# A nanobody against a Bacteriophage T5 Orf172 DNA-binding domain-containing protein

A surface that mixes greasy side chains with charged and polar ones poses a chemical problem: a binder gains by shielding the greasy groups from water, but pays for any polar group it buries without a partner. The site here, formed by strands and helices of the Bacteriophage T5 Orf172 DNA-binding domain-containing protein from Pyruvatibacter mobilis, is such a surface.

Target sequence: MTSDATGLRPTDNPAAGYVYLVKNPAWPGMVKVGSAADYEQRCRKYQTGDPYRAYEVIGALPFSDRLAAESAVLHELRDHHVSGEWFQVSEGRALHVLQTAPWEVLNELSTPPSD

Starting nanobody: QVQLVESGGGLVQAGGSLRLSCAASGRTSSVYTMGWFRQAPGKEREIVGAIQLIDGRTYYADSVRGRVTISRDYAQNTVYLQMNSLKPEDTAVYYCAAVFLILFRLSSIEGQADYWGQGTQVTVSS

Here is the predicted structure of the unmutated complex.
Amino acid sequence: MTSDATGLRPTDNPAAGYVYLVKNPAWPGMVKVGSAADYEQRCRKYQTGDPYRAYEVIGALPFSDRLAAESAVLHELRDHHVSGEWFQVSEGRALHVLQTAPWEVLNELSTPPSD
Amino acid sequence: QVQLVESGGGLVQAGGSLRLSCAASGRTSSVYTMGWFRQAPGKEREIVGAIQLIDGRTYYADSVRGRVTISRDYAQNTVYLQMNSLKPEDTAVYYCAAVFLILFRLSSIEGQADYWGQGTQVTVSS
């Protein structure tokens, strides 16, 4: 196991990672929520199930507890839920929720939400 | 709580070059994306390009592709817009903007910008 050379230790905290949002043009108006240590690697795995390889990450944020942050986002969007981690919601609305919902639960972001 | 100050604007002949700077201060650790925008008289503000501060990835609008480069200096919390082969239609006030999200598309960046600089004037004479 190796540490970050800067003294920052994301690998020392197994809960750390990103919450991210993806879309696929096949399902307009729909956003998928996910969490991972490496959201680009996770998005590449989504592509293996899509013959058009059209998933895109539209936004992400790092958190010290990615699962708690993801749960906050899922909860805030629950009235828009379709199936799995997919929500019928605009990109702008989903991005706003990503920026705001985990902050109230985790107090992780340094800047309060803007409106 | 983030302050952004642009500099480097001025009058330049067509075909010339300018480098704009955007110095960030305050709570800069929450800024994940920086955008450059411009607004010409009588026109809507438009994005020029952006940089993701985590990995240095850059994005450019089609109207400036091949003529501009965005770069950064971590030590000085500064982002640059190098503009070459300037045209009179590049005349505008140029703004930088800070975004508290990691974003991947220029269209998302304008709608998500939280803090803006006051702008710097670029005038390109024919």

All structures and effects on binding were computed from a model's assessment of the interface, and none was measured. Numbering is sequential along each chain, with no antibody scheme. Every mutation was in the binder, and each mutant was made from and compared with the current lead, initially the starting nanobody.

## The loops around the target's strands

The first mutant combined S30Y and R105K. In CDR1, S30 grazed target S110 and T111; in CDR3, R105 formed salt bridges with target E56 and E91, near the like-charged K23. Predicted affinity was essentially unchanged, and the lead stayed. In a shifted pose, Y30 rested on target S110, K105 bridged only to target E56, and binder D114 lost its hydrogen bond to target Q99. The new packing may have offset these losses.

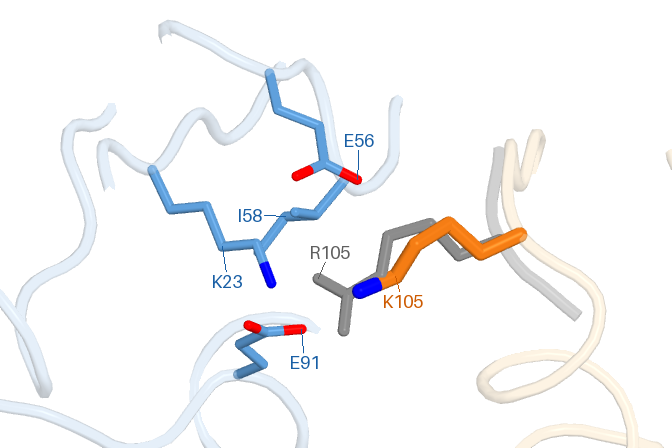
R105K beside target K23, E56 and E91, with the old side chain gray, the new one orange and target residues blue. Each close-up shows one of several predicted models, with close polar atoms joined by dashes; the description keeps to bonds found in a majority of the models.

S29G and Y32V changed CDR1, where S29 had no steady partner and Y32 lay against target L61 and P62. The pair was predicted to weaken binding. V32 reached the same residues, but the pose moved, parting binder R105 from target E91 and binder Q112 from target L95. A smaller side chain or a more flexible backbone could have been responsible.

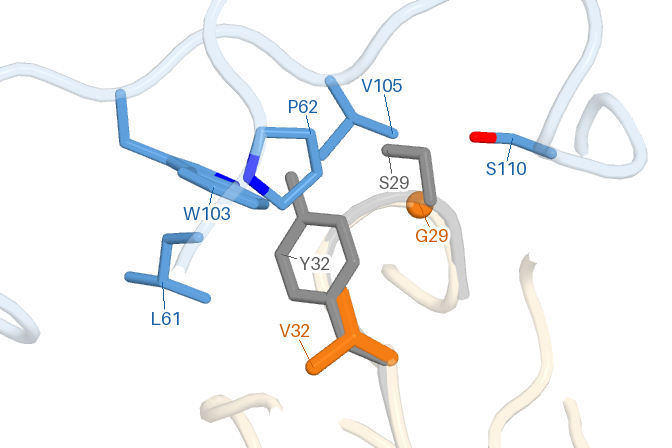
Y32V and S29G near target L61, P62 and V105, with the old binder laid onto the new pose.

Next came R57Y and F104L. R57 in CDR2 formed a salt bridge with target E40, while F104 in CDR3 nestled against target Y39, V57, I58 and G59. Predicted affinity decreased. Y57 found no lasting partner and L104 retained only target V57, so lost charge pairing and lost ring packing were both plausible causes.

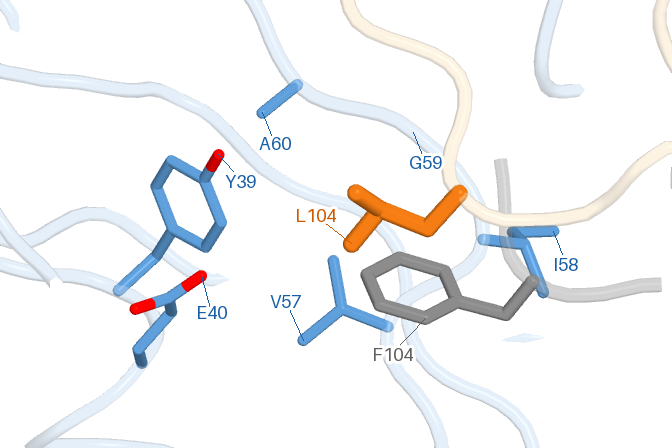
F104L among target Y39, V57, I58 and G59.

## CDR3 and the helical face

Q52N and S108G altered two light contacts: Q52 in CDR2 brushed target Y39, and S108 in CDR3 brushed target E91 and L95. This mutant was predicted to bind far worse. It could not be placed reliably on the target. Such faint contacts did not explain the drop, though either residue might have supported its loop's shape.

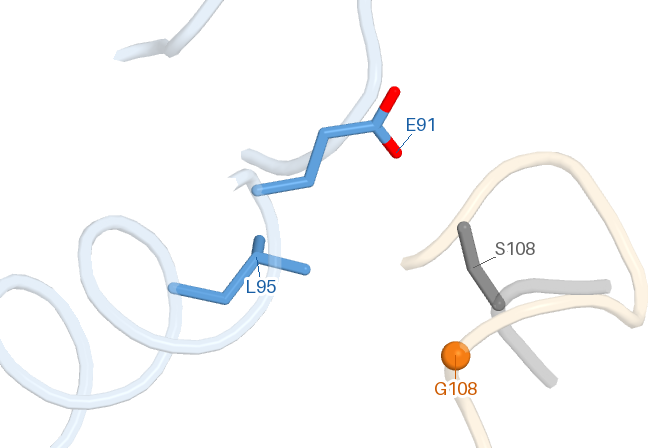
S108G beside target E91 and L95.

L101K was paired with S108Q, another replacement of that serine. L101 sat among target L61, L95, L98 and Q99, where strand meets helix. Predicted affinity fell sharply, and no dependable pose emerged. Burying a charge in this largely nonpolar patch was probably costly, although S108Q may have contributed.

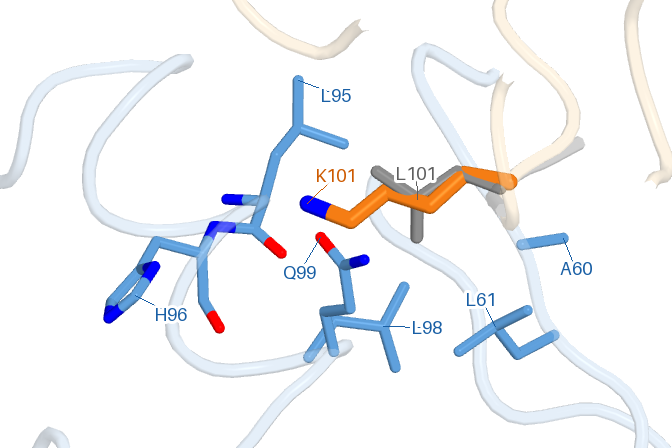
L101K among target L61, L95, L98 and Q99, with the mutant laid onto the earlier pose.

Q112L replaced a CDR3 glutamine that leaned on target L95. It was predicted to improve binding and became the current lead. L112 lay against target L95, H96 and Q99, and its backbone hydrogen-bonded to Q99; binder R105 also gained contact with target I58. Leucine's nonpolar branch likely covered the helix better than a polar amide.

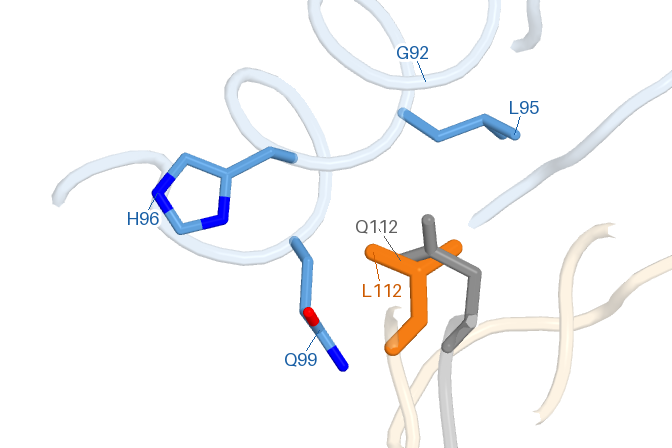
Q112L beside target L95, H96 and Q99.

L101P changed only the leucine surrounded by target L61, L95, L98 and Q99. It was predicted to impair binding severely, leaving the pose uncertain. Proline lacks leucine's reach and restricts the backbone, here next to the main-chain hydrogen bond between binder I102 and target A60. Both L101 mutants fit a need for a sizeable nonpolar side chain.

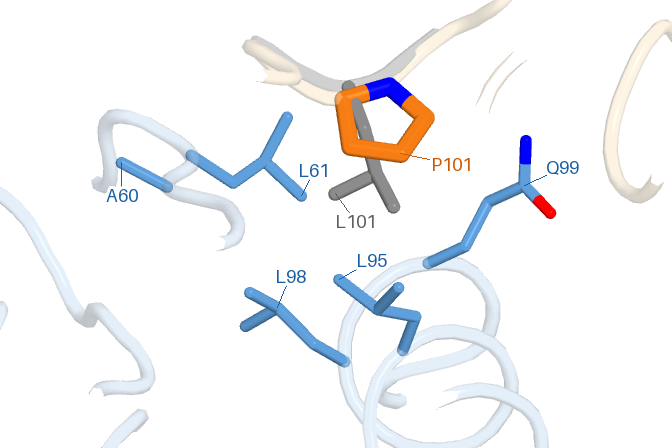
L101P near target A60, L61 and L95, with the mutant laid onto the earlier pose.

D114N neutralized a CDR3 aspartate that now only skimmed target Q99. Predicted affinity increased, and the mutation was carried forward. The pose shifted, and N114 hydrogen-bonded to target Q99. An amide can both donate and accept hydrogen bonds and sheds water more cheaply than a carboxylate, which probably suited this neutral partner.

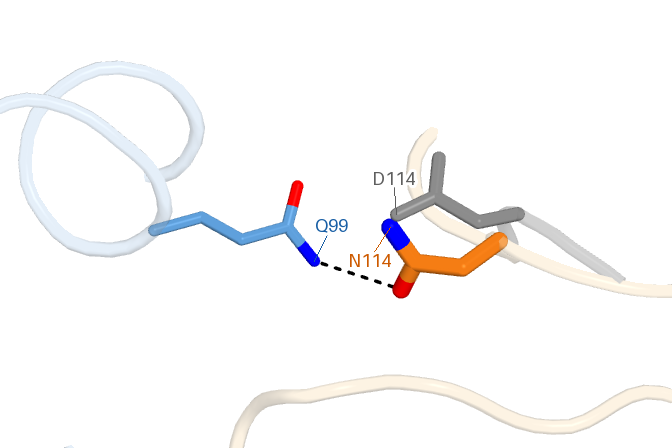
D114N beside target Q99, with the old binder laid onto the new pose.

## CDR1, CDR2 and the base of CDR3

L53A and I54V trimmed CDR2, where L53 had no regular partner and I54 grazed target A5 and Y18. Predicted binding held about level, and neither was kept. Neither new residue made steady contact, suggesting that bulk here contributed little.

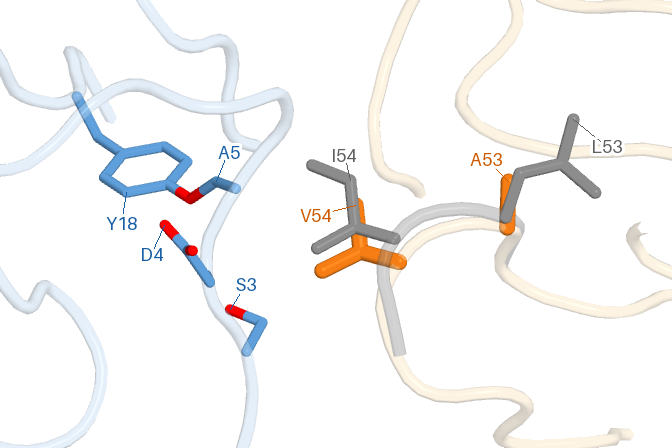
I54V and L53A near target D4, A5 and Y18.

Y32S and Y115S removed two rings: Y32 covered target L61 and P62, whereas Y115 in CDR3 had no stable target contact. The pair was expected to hurt greatly. Neither serine engaged the target, the pose moved, and binder N114 lost its hydrogen bond to target Q99. Lost Y32 packing was a likely cause, but Y115 might have braced the nanobody itself.

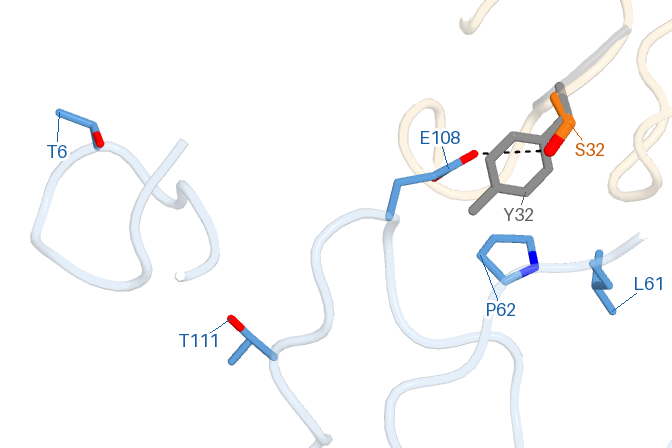
Y32S beside target L61 and P62.

D55G and F100R followed. D55 in CDR2 had no consistent contact in the current lead, and F100 in CDR3 lightly touched target L61 and Q99. Together they were predicted to strengthen binding, and both joined the lead. G55 brushed target A5, while R100 kept the same faint contacts, so the contacts offered little explanation. Both mutations made the binder more positive, which might have suited the acidic target.

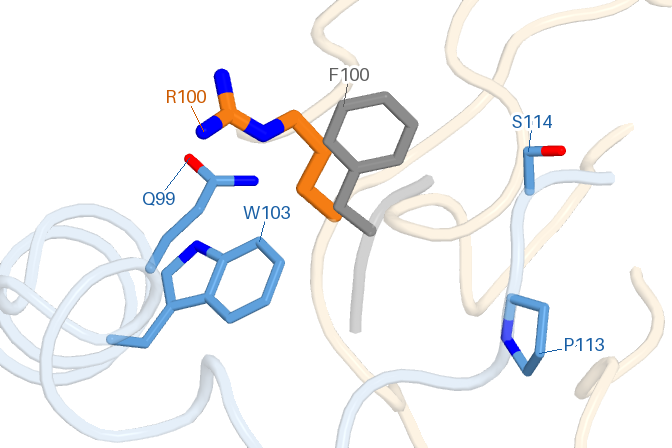
F100R near target Q99 and W103.

S30T added a methyl group to a serine that now grazed target W103. Predicted affinity scarcely moved, and the lead stayed. T30 had no steady partner, consistent with a peripheral position.

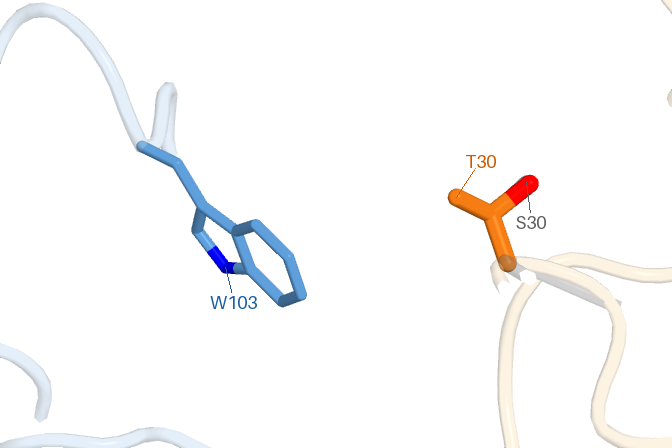
S30T near target W103.

S29H and N114Y changed a serine without stable contacts and the asparagine hydrogen-bonded to target Q99. The mutant was predicted to bind worse. H29 skimmed target T111, P112 and P113. Binder Y114, R100 and L112 all pressed against target Q99, and R100 gained a backbone hydrogen bond to it. These additions perhaps failed to replace the asparagine's bond, though the histidine could also have carried a cost.

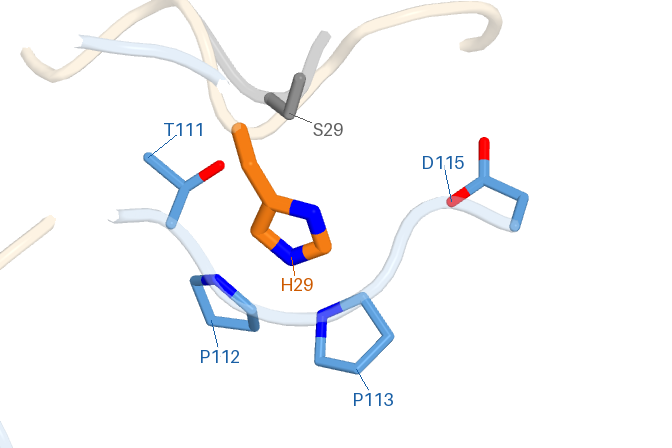
S29H near target T111, P112 and P113.

Y32V was then combined with R100Y. Y32 rested on target L61 and P62, and R100 brushed target L61 and Q99. Predicted affinity decreased steeply. V32 only grazed target L61 and W103, Y100 made only glancing contacts, and binder R105 lost its salt bridge to target E91. Every mutant lacking Y32 fared worse, suggesting that its ring helped seat the binder, although none changed it alone.

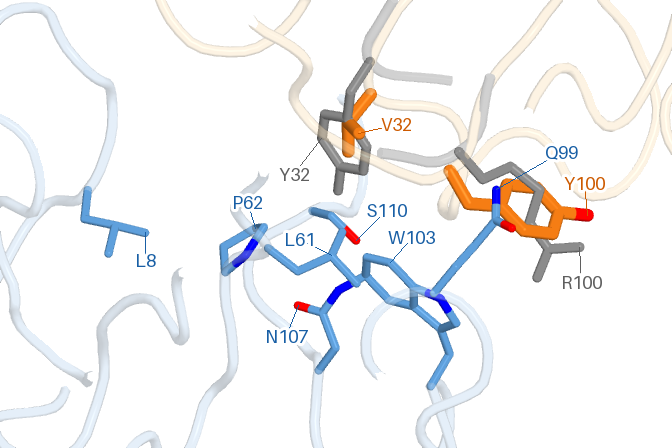
Y32V and R100Y near target L61, P62, Q99 and W103.

## Strand, rim and helix contacts

F104N put a small amide in place of the ring lying against target Y39, V57, I58 and G59. It was predicted to impair binding. N104 touched target V57 and hydrogen-bonded to its backbone, but lost the other partners. Since nonpolar leucine had lost them too, the ring's breadth probably mattered as well as its greasiness.

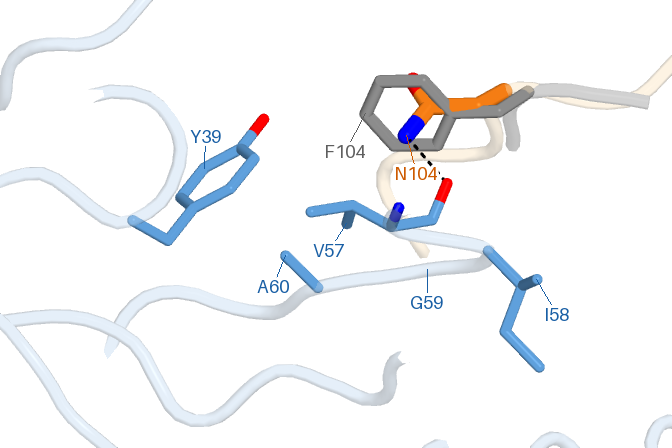
F104N among target Y39, V57, I58 and G59.

S30G removed the side chain that brushed target W103. It was expected neither to help nor to hurt, and was not adopted. G30 made no lasting contact, again suggesting a tolerant position.

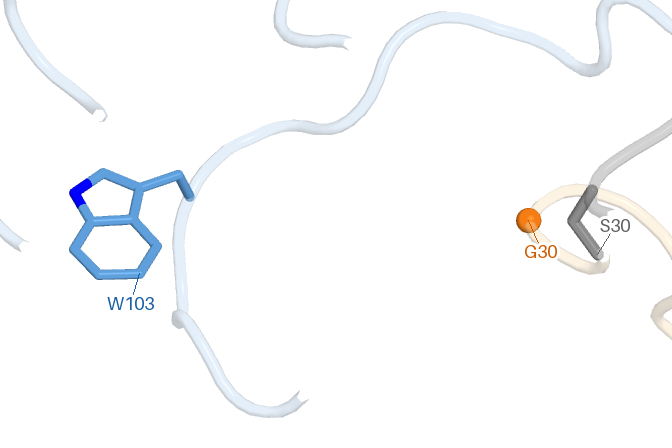
S30G near target W103.

L112R replaced the leucine that lay on target L95 and hydrogen-bonded through its backbone to target Q99. This was predicted to weaken binding. R112 still met target L95, but the pose shifted and the hydrogen bond disappeared. As with the original glutamine, a polar tip seemed to suit this spot less well than leucine.

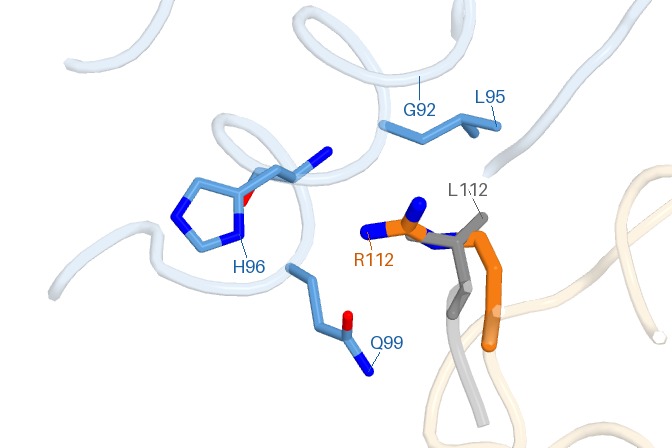
L112R beside target L95, H96 and Q99.

## The whole interface

The best design carried Q112L, D114N, D55G and F100R. It was predicted to bind far better than the starting nanobody, and its interface was modelled with confidence.

Final sequence: QVQLVESGGGLVQAGGSLRLSCAASGRTSSVYTMGWFRQAPGKEREIVGAIQLIGGRTYYADSVRGRVTISRDYAQNTVYLQMNSLKPEDTAVYYCAAVRLILFRLSSIEGLANYWGQGTQVTVSS

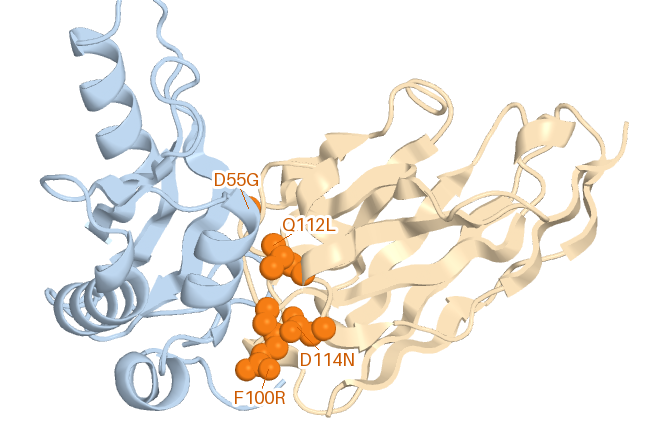
The final complex, with the target pale blue, the binder pale orange and side chains that differ from the start as orange spheres.

The predictions favored a nonpolar CDR3 core: leucine at 101 between target L61 and the helix, a broad aromatic ring at 104 against target Y39 and V57 to G59, and leucine at 112 on target L95. Binder I102, never mutated, lay against target Y18 and paired its backbone with target A60. Around this core, they favored tyrosine at 32 over target L61 and P62 and a neutral amide at 114 facing target Q99. Binder R105 bridged target E56 and E91, though a mutant with lysine there was tolerated. G55 and R100 were favored as a pair, while binder positions 30, 53 and 54 mattered little.

The predictions argued against proline or charge at 101, smaller side chains at 104 and arginine at 112. On the weaker evidence of paired mutations, they also discouraged shrinking Y32 or replacing S108.